Engineer: The target is the SlyX protein from Alphaproteobacteria: MSKKVENVDNSMSPRLAETETKISYLMKDIDDLSEIVTKQGRELEKLTKQVSFLMQKENERDDLSGIVLGDKPPHW

The starting design is a 78-residue minibinder: MSPVERAHATKMRLIREGKETLQEIDNLFAQLAAAAGSSFRIRQRIVRRLIRALMRYMRIWDLMAQYIVINIEIIKSL

Predicted starting complex, target first:
């Protein structure tokens, strides 16, 4: 055992290596989350506009969709 | 559980919940399209479900943004 790796640098080398590993792991999580948050933010904007439009359309449409007019488009 | 492990577990949970909520929203849009000839009450019920699902998706998004900040704070503490 004693003739193996005995030329370890002084000070905080093992603790520094552990800390650098933790930082690398956390930075990867930050990168992953940032990418997902950006994509979800864009999806959220799109979905919010779609729902708002449908809410308005359904409110206006209900005044007309309950009326039998005969010549309204089939999508009514 | 360590702060690093907790942050990772939270990340994985939020990713899963976000995917599930988006699938629910897609399904509700399809239900609304299928209900085009249905009564106002039926369509309104689907729209309310869409709003609730969208609000849940907003909360998940907000939590993910907060956990980015938390991860930064953990790095500062190392």
């Amino acid at each position: 055992m004693s003739k193996k790796v005995e030329n370890v640098d002084n000070s905080m080398s093992p603790r520094l290596a552990e800390t650098e590993t933790k930082i690398s792991y956390l930075m990867k999580d930050i990168d992953d989350l940032s990418e997902i948050v950006t994509k979800q933010g864009r999806e959220l904007e799109k979905l919010t506009k779609q729902v708002s439009f449908l809410m308005q359309k359904e409110n206006e449409r209900d005044d007309l969709s309950g009326i039998v007019l005969g010549d309204k488009p089939p999508h009514w | 559980m360590s702060p690093v492990e907790r942050a990772h577990a939270t990340k994985m949970r939020l990713i899963r919940e976000g995917k599930e909520t988006l699938q629910e929203i897609d399904n509700l849009f399809a239900q609304l399209a299928a209900a085009a000839g249905s009564s106002f009450r039926i369509r309104q019920r689907i729209v309310r479900r869409l709003i609730r699902a969208l609000m849940r998706y907003m909360r998940i998004w907000d939590l993910m943004a907060q956990y980015i900040v938390i991860n930064i704070e953990i790095i500062k503490s190392l």

Where do they meet?

Analyst: Two binder helices lie along a helical stretch of the target, roughly Ile23 to Asp62, where hydrophobic side chains mingle with polar and charged ones. Every structure and every effect on binding here is computed, not measured.

Engineer: Is the effect on affinity of changing the binder's asparagine 71 to serine positive, negative, or null?

Analyst: Null, by prediction. Either small polar side chain rests against the target's Ile30. The starting design remains the reference, the best so far, on which each variant is built.

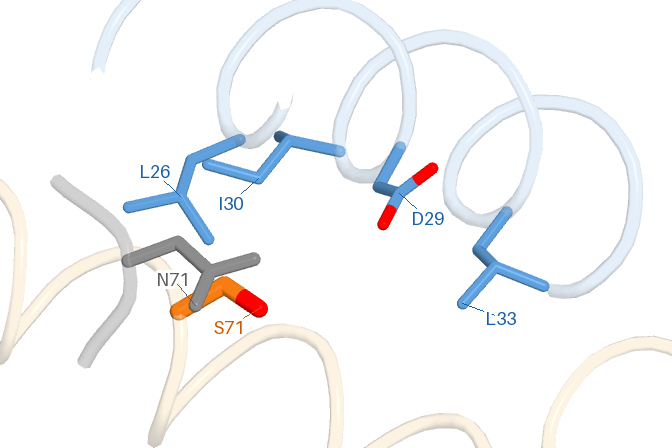
Asparagine 71 to serine, with the old side chain gray, the new one orange, and target Leu26, Asp29, Ile30 and Leu33 blue. These views use one predicted model apiece and draw its polar contacts as dashes; the description keeps to bonds found in a majority of the models.

Engineer: Rate phenylalanine 40 to serine as positive, negative, or null for affinity.

Analyst: Null is the prediction. The ring leans on the target's Asp62, whereas serine hydrogen-bonds to it, as does the binder's Gln44 in this variant. The trade appears even, and phenylalanine stays.

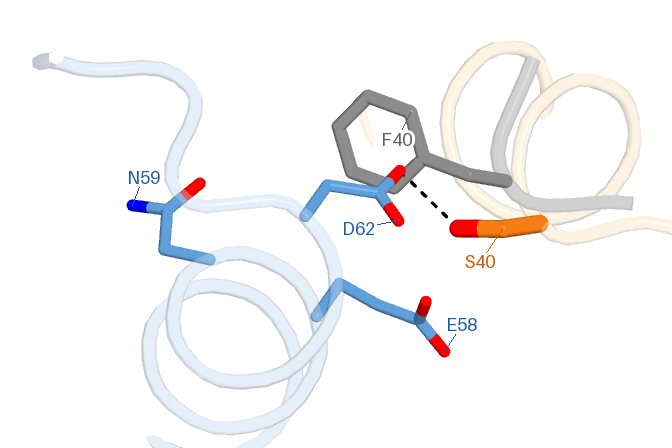
Phenylalanine 40 to serine, with target Glu58, Asn59 and Asp62.

Engineer: If the methionine 64 to isoleucine variant were built, would it beat the reference?

Analyst: Probably not; it is predicted to fall short. Methionine touches the target's Ile36 and Val37. A branched side chain may fit there less easily, but the variant cannot be placed reliably, so no contacts confirm that.

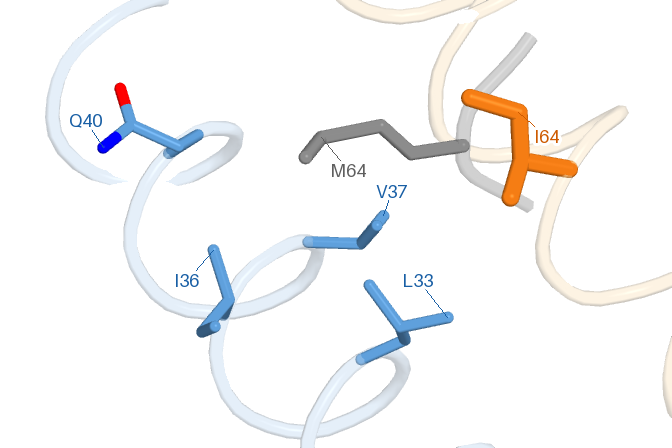
Methionine 64 to isoleucine, with target Leu33, Ile36, Val37 and Gln40.

Engineer: Is the effect of leucine 22 to arginine positive, negative, or null?

Analyst: Positive, with a large predicted gain. Leucine, on the binder's first helix, only grazes the target's Leu47. Arginine lies against that residue and forms a salt bridge with the target's Glu43. Its long stem and charged tip seem to suit a hydrophobic patch with an acidic edge. This becomes the reference.

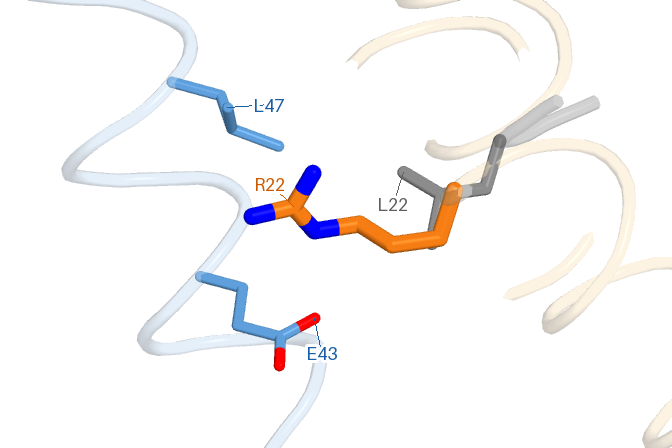
Leucine 22 to arginine, with target Glu43 and Leu47.

Engineer: How would you rate valine 47 to leucine?

Analyst: Positive for computed affinity. On the second helix, valine hardly reaches the target's Met55, while the longer leucine settles against it, probably filling a gap. The binder's Lys11 also picks up a salt bridge to the target's Asp32. The change is carried forward.

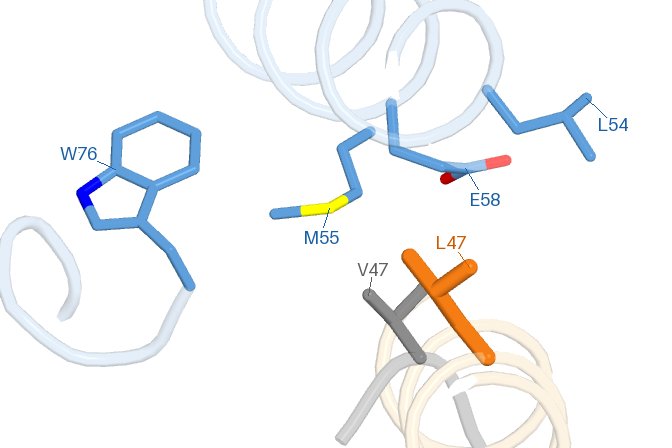
Valine 47 to leucine, with target Leu54, Met55, Glu58 and Trp76.

Engineer: Would the isoleucine 72 to tryptophan variant bind better than the reference?

Analyst: Probably not; they are modelled as even. Both residues meet the target's Ile30, and the big ring finds no further partner. Isoleucine stays.

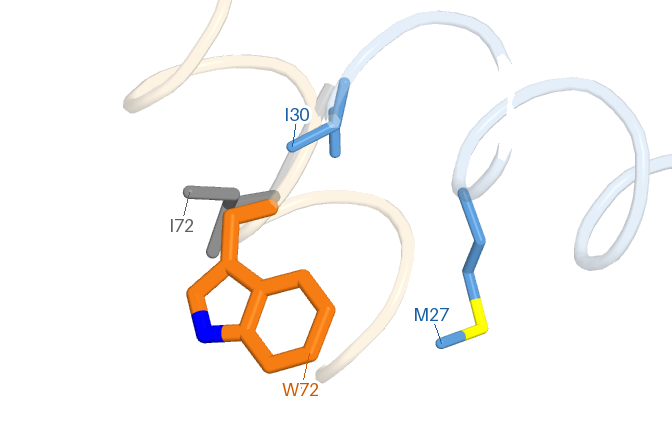
Isoleucine 72 to tryptophan, with target Met27 and Ile30.

Engineer: Is leucine 50 to phenylalanine positive, negative, or null for affinity?

Analyst: Negative, with a large predicted loss. The ring keeps leucine's contact with the target's Val51, but the binder's Arg22 and Phe29 lose the target's Leu47, and the binder's Leu32 loses the target's Leu54. Extra bulk on the second helix may lift the first away.

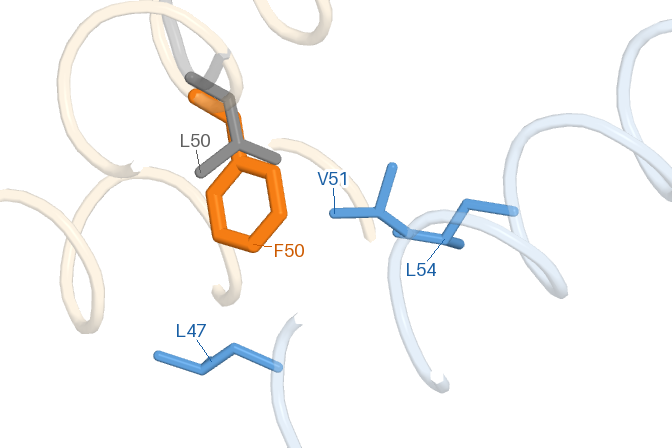
Leucine 50 to phenylalanine, with target Leu47, Val51 and Leu54.

Engineer: Rate alanine 65 to serine.

Analyst: Null, as computed. Both just brush the target's Val37, so the hydroxyl seems to add little. The binder's distant Val4 loses touch with the target's Tyr25 at no evident cost. The reference stands.

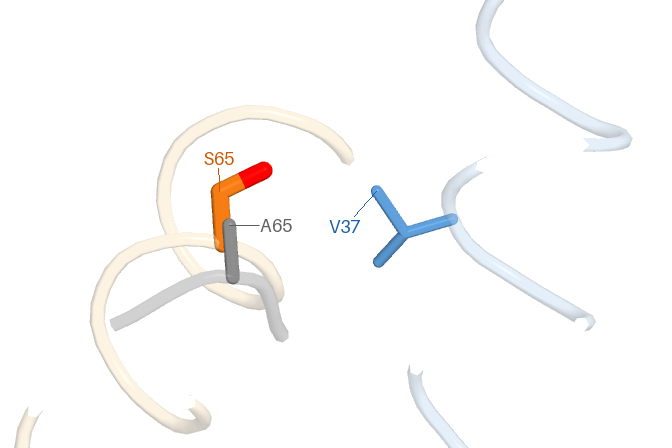
Alanine 65 to serine, with target Val37.

Engineer: Assuming the leucine 50 to tryptophan variant were built, would it beat the reference?

Analyst: Probably not; it is expected to fall far short. Tryptophan reaches the target's Gln50 and Leu54 as well as Val51. Yet the binder's Arg22 and Phe29 again come off the target's Leu47, and Phe29 also leaves the target's Gln50. Both aromatic replacements seem too large to let the first helix sit properly.

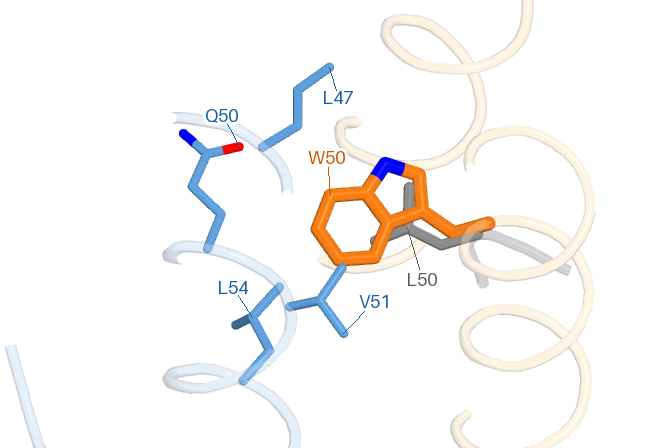
Leucine 50 to tryptophan, with target Leu47, Gln50, Val51 and Leu54.

Engineer: Is the effect of tyrosine 57 to histidine positive, negative, or null?

Analyst: Negative, by prediction. Tyrosine spans the target's Gln40, Leu44 and Leu47 and hydrogen-bonds to its Glu43. Histidine keeps only Gln40 and Leu44, presumably because it is too short for the rest.

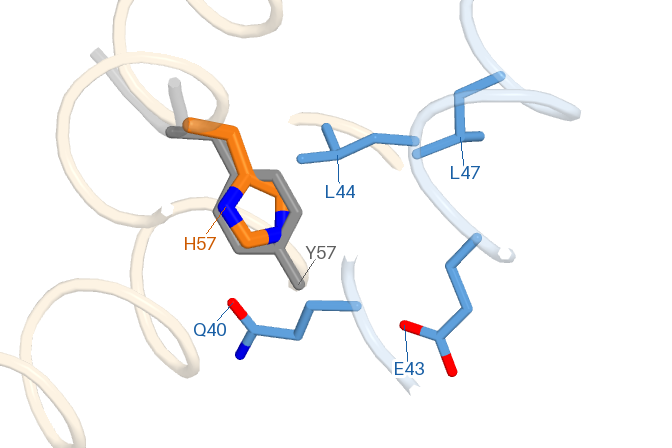
Tyrosine 57 to histidine, with target Gln40, Glu43, Leu44 and Leu47.

Engineer: How does arginine 43 to isoleucine rate?

Analyst: Negative for modelled affinity. Arginine forms a salt bridge with the target's Glu58, though it sits near the target's like-charged Arg61. Isoleucine still touches Glu58 but has no charge. The bridge is apparently worth more than relief from the repulsion.

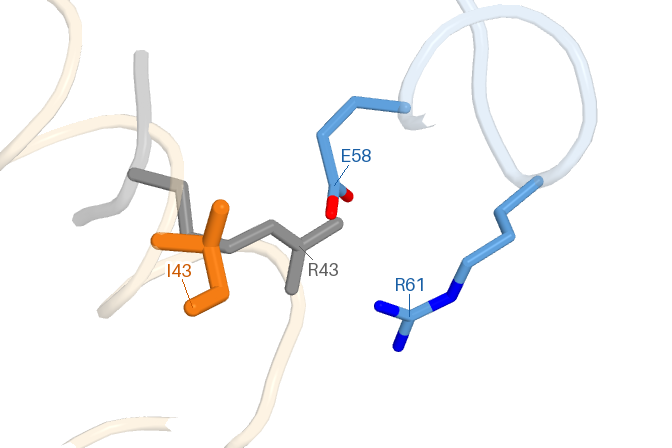
Arginine 43 to isoleucine, with target Glu58 and Arg61.

Engineer: Would the tyrosine 57 to asparagine variant outdo the reference?

Analyst: Probably not; predicted binding is far weaker. There is no dependable structure for this variant. By inference from histidine, a still smaller residue would give up more of tyrosine's reach across the target's Gln40, Glu43, Leu44 and Leu47.

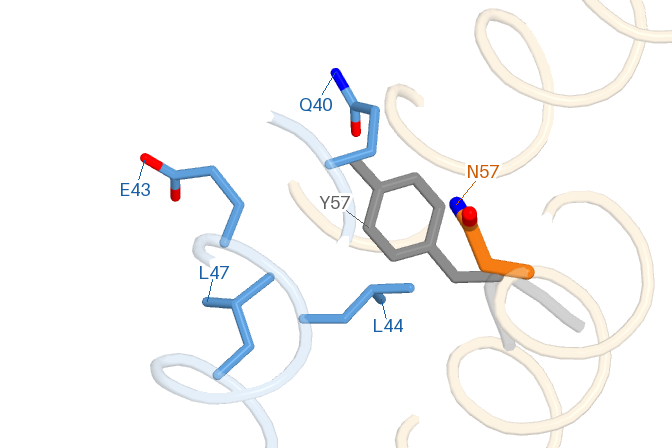
Tyrosine 57 to asparagine, with target Gln40, Glu43, Leu44 and Leu47.

Engineer: Is tyrosine 67 to histidine positive, negative, or null?

Analyst: Positive, as computed. Histidine keeps tyrosine's contact with the target's Leu33 but drops its hydrogen bond to the target's Asp29. The binder's Ile15 and Ile68 also lose the target's Leu33 and Val37, respectively. The contacts don't explain the gain, but this variant becomes the reference.

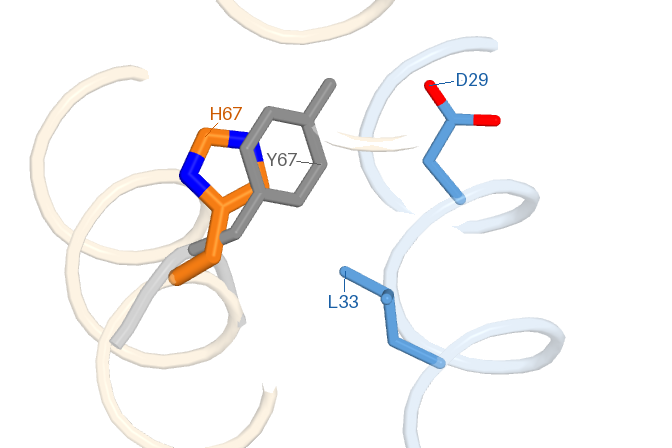
Tyrosine 67 to histidine, with target Asp29 and Leu33.

Engineer: Rate tryptophan 61 to asparagine for affinity.

Analyst: Null is expected. Tryptophan covers the target's Val37, Gln40, Gly41 and Leu44 and hydrogen-bonds to the backbone of Val37. Asparagine still touches Val37 and Leu44 and bonds to Gln40, which the binder's Met64 now meets too. That may offset the lost ring. Tryptophan stays.

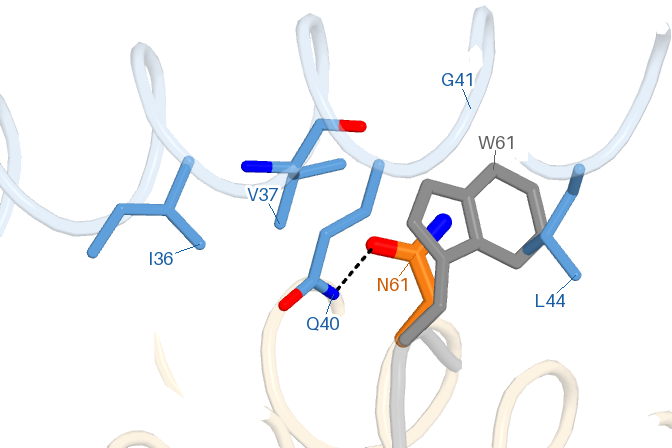
Tryptophan 61 to asparagine, with target Val37, Gln40, Gly41 and Leu44.

Engineer: If built, would the glutamine 44 to arginine variant beat the reference?

Analyst: Probably not; the prediction puts them level. Glutamine skims the target's Glu58, and arginine finds no lasting partner despite that nearby acid. The change is left out.

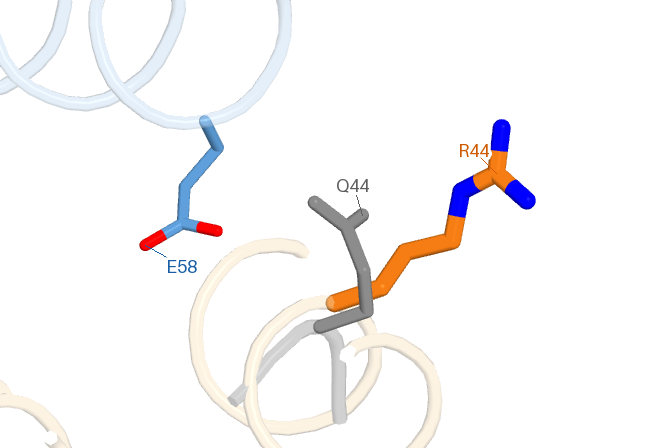
Glutamine 44 to arginine, with target Glu58.

Engineer: On the current reference, is phenylalanine 40 to serine positive, negative, or null?

Analyst: Null again, by prediction. The ring rests on the target's Asp62, while serine here makes only glancing contact with the target's Glu58 and Asp62. The ring seems to contribute little, and the reference is unchanged.

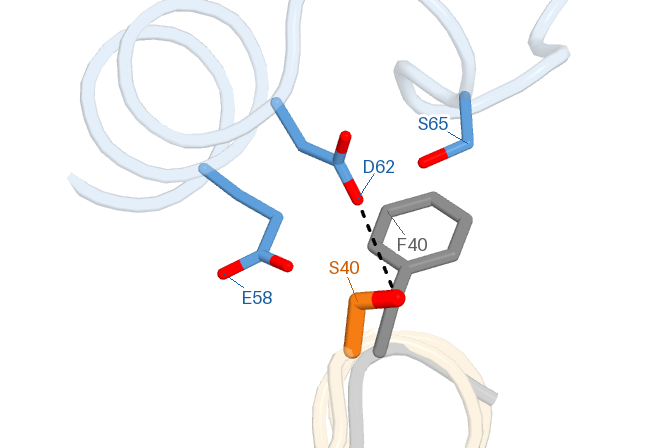
Phenylalanine 40 to serine, with target Glu58, Asp62 and Ser65.

Engineer: Which design is best overall?

Analyst: The one combining leucine 22 to arginine, valine 47 to leucine and tyrosine 67 to histidine. Its interface is modelled with confidence, and its predicted binding is far better than the start's. Its sequence is: MSPVERAHATKMRLIREGKETRQEIDNLFAQLAAAAGSSFRIRQRILRRLIRALMRYMRIWDLMAQHIVINIEIIKSL

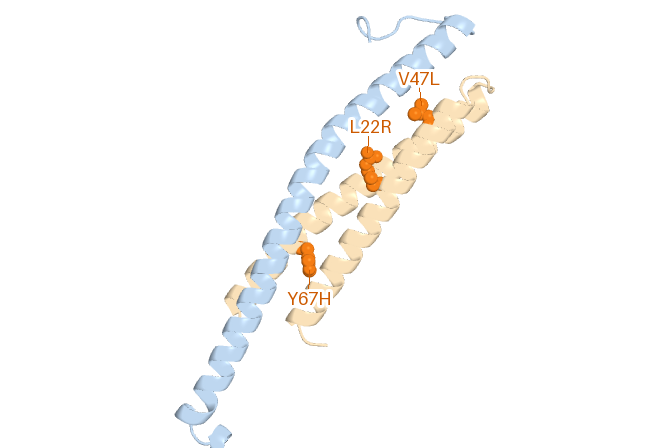
The whole final complex, with the target pale blue, the binder pale orange, and side chains that differ from the start as orange spheres.

Engineer: What does this target want from a binder?

Analyst: The predictions favor a long hydrophobic face with charged partners for the target's acids. The binder's Phe29, Leu32, Leu54, Met64, Ile68 and Ile75 help line that face. Leucine at binder position 47 reaches the target's Met55, and leucine at 50 fits against the target's Val51. Arginine at 22 and tyrosine at 57 each serve both the target's Glu43 and its Leu47, while arginine at 43 pairs with its Glu58. Histidine is favored over tyrosine at 67, for unclear reasons.

They disfavor large aromatic rings at binder position 50, shorter polar residues at 57, and isoleucine at 43 or 64. Positions 40, 44, 61, 65, 71 and 72 tolerate the changes tried but gain nothing from them.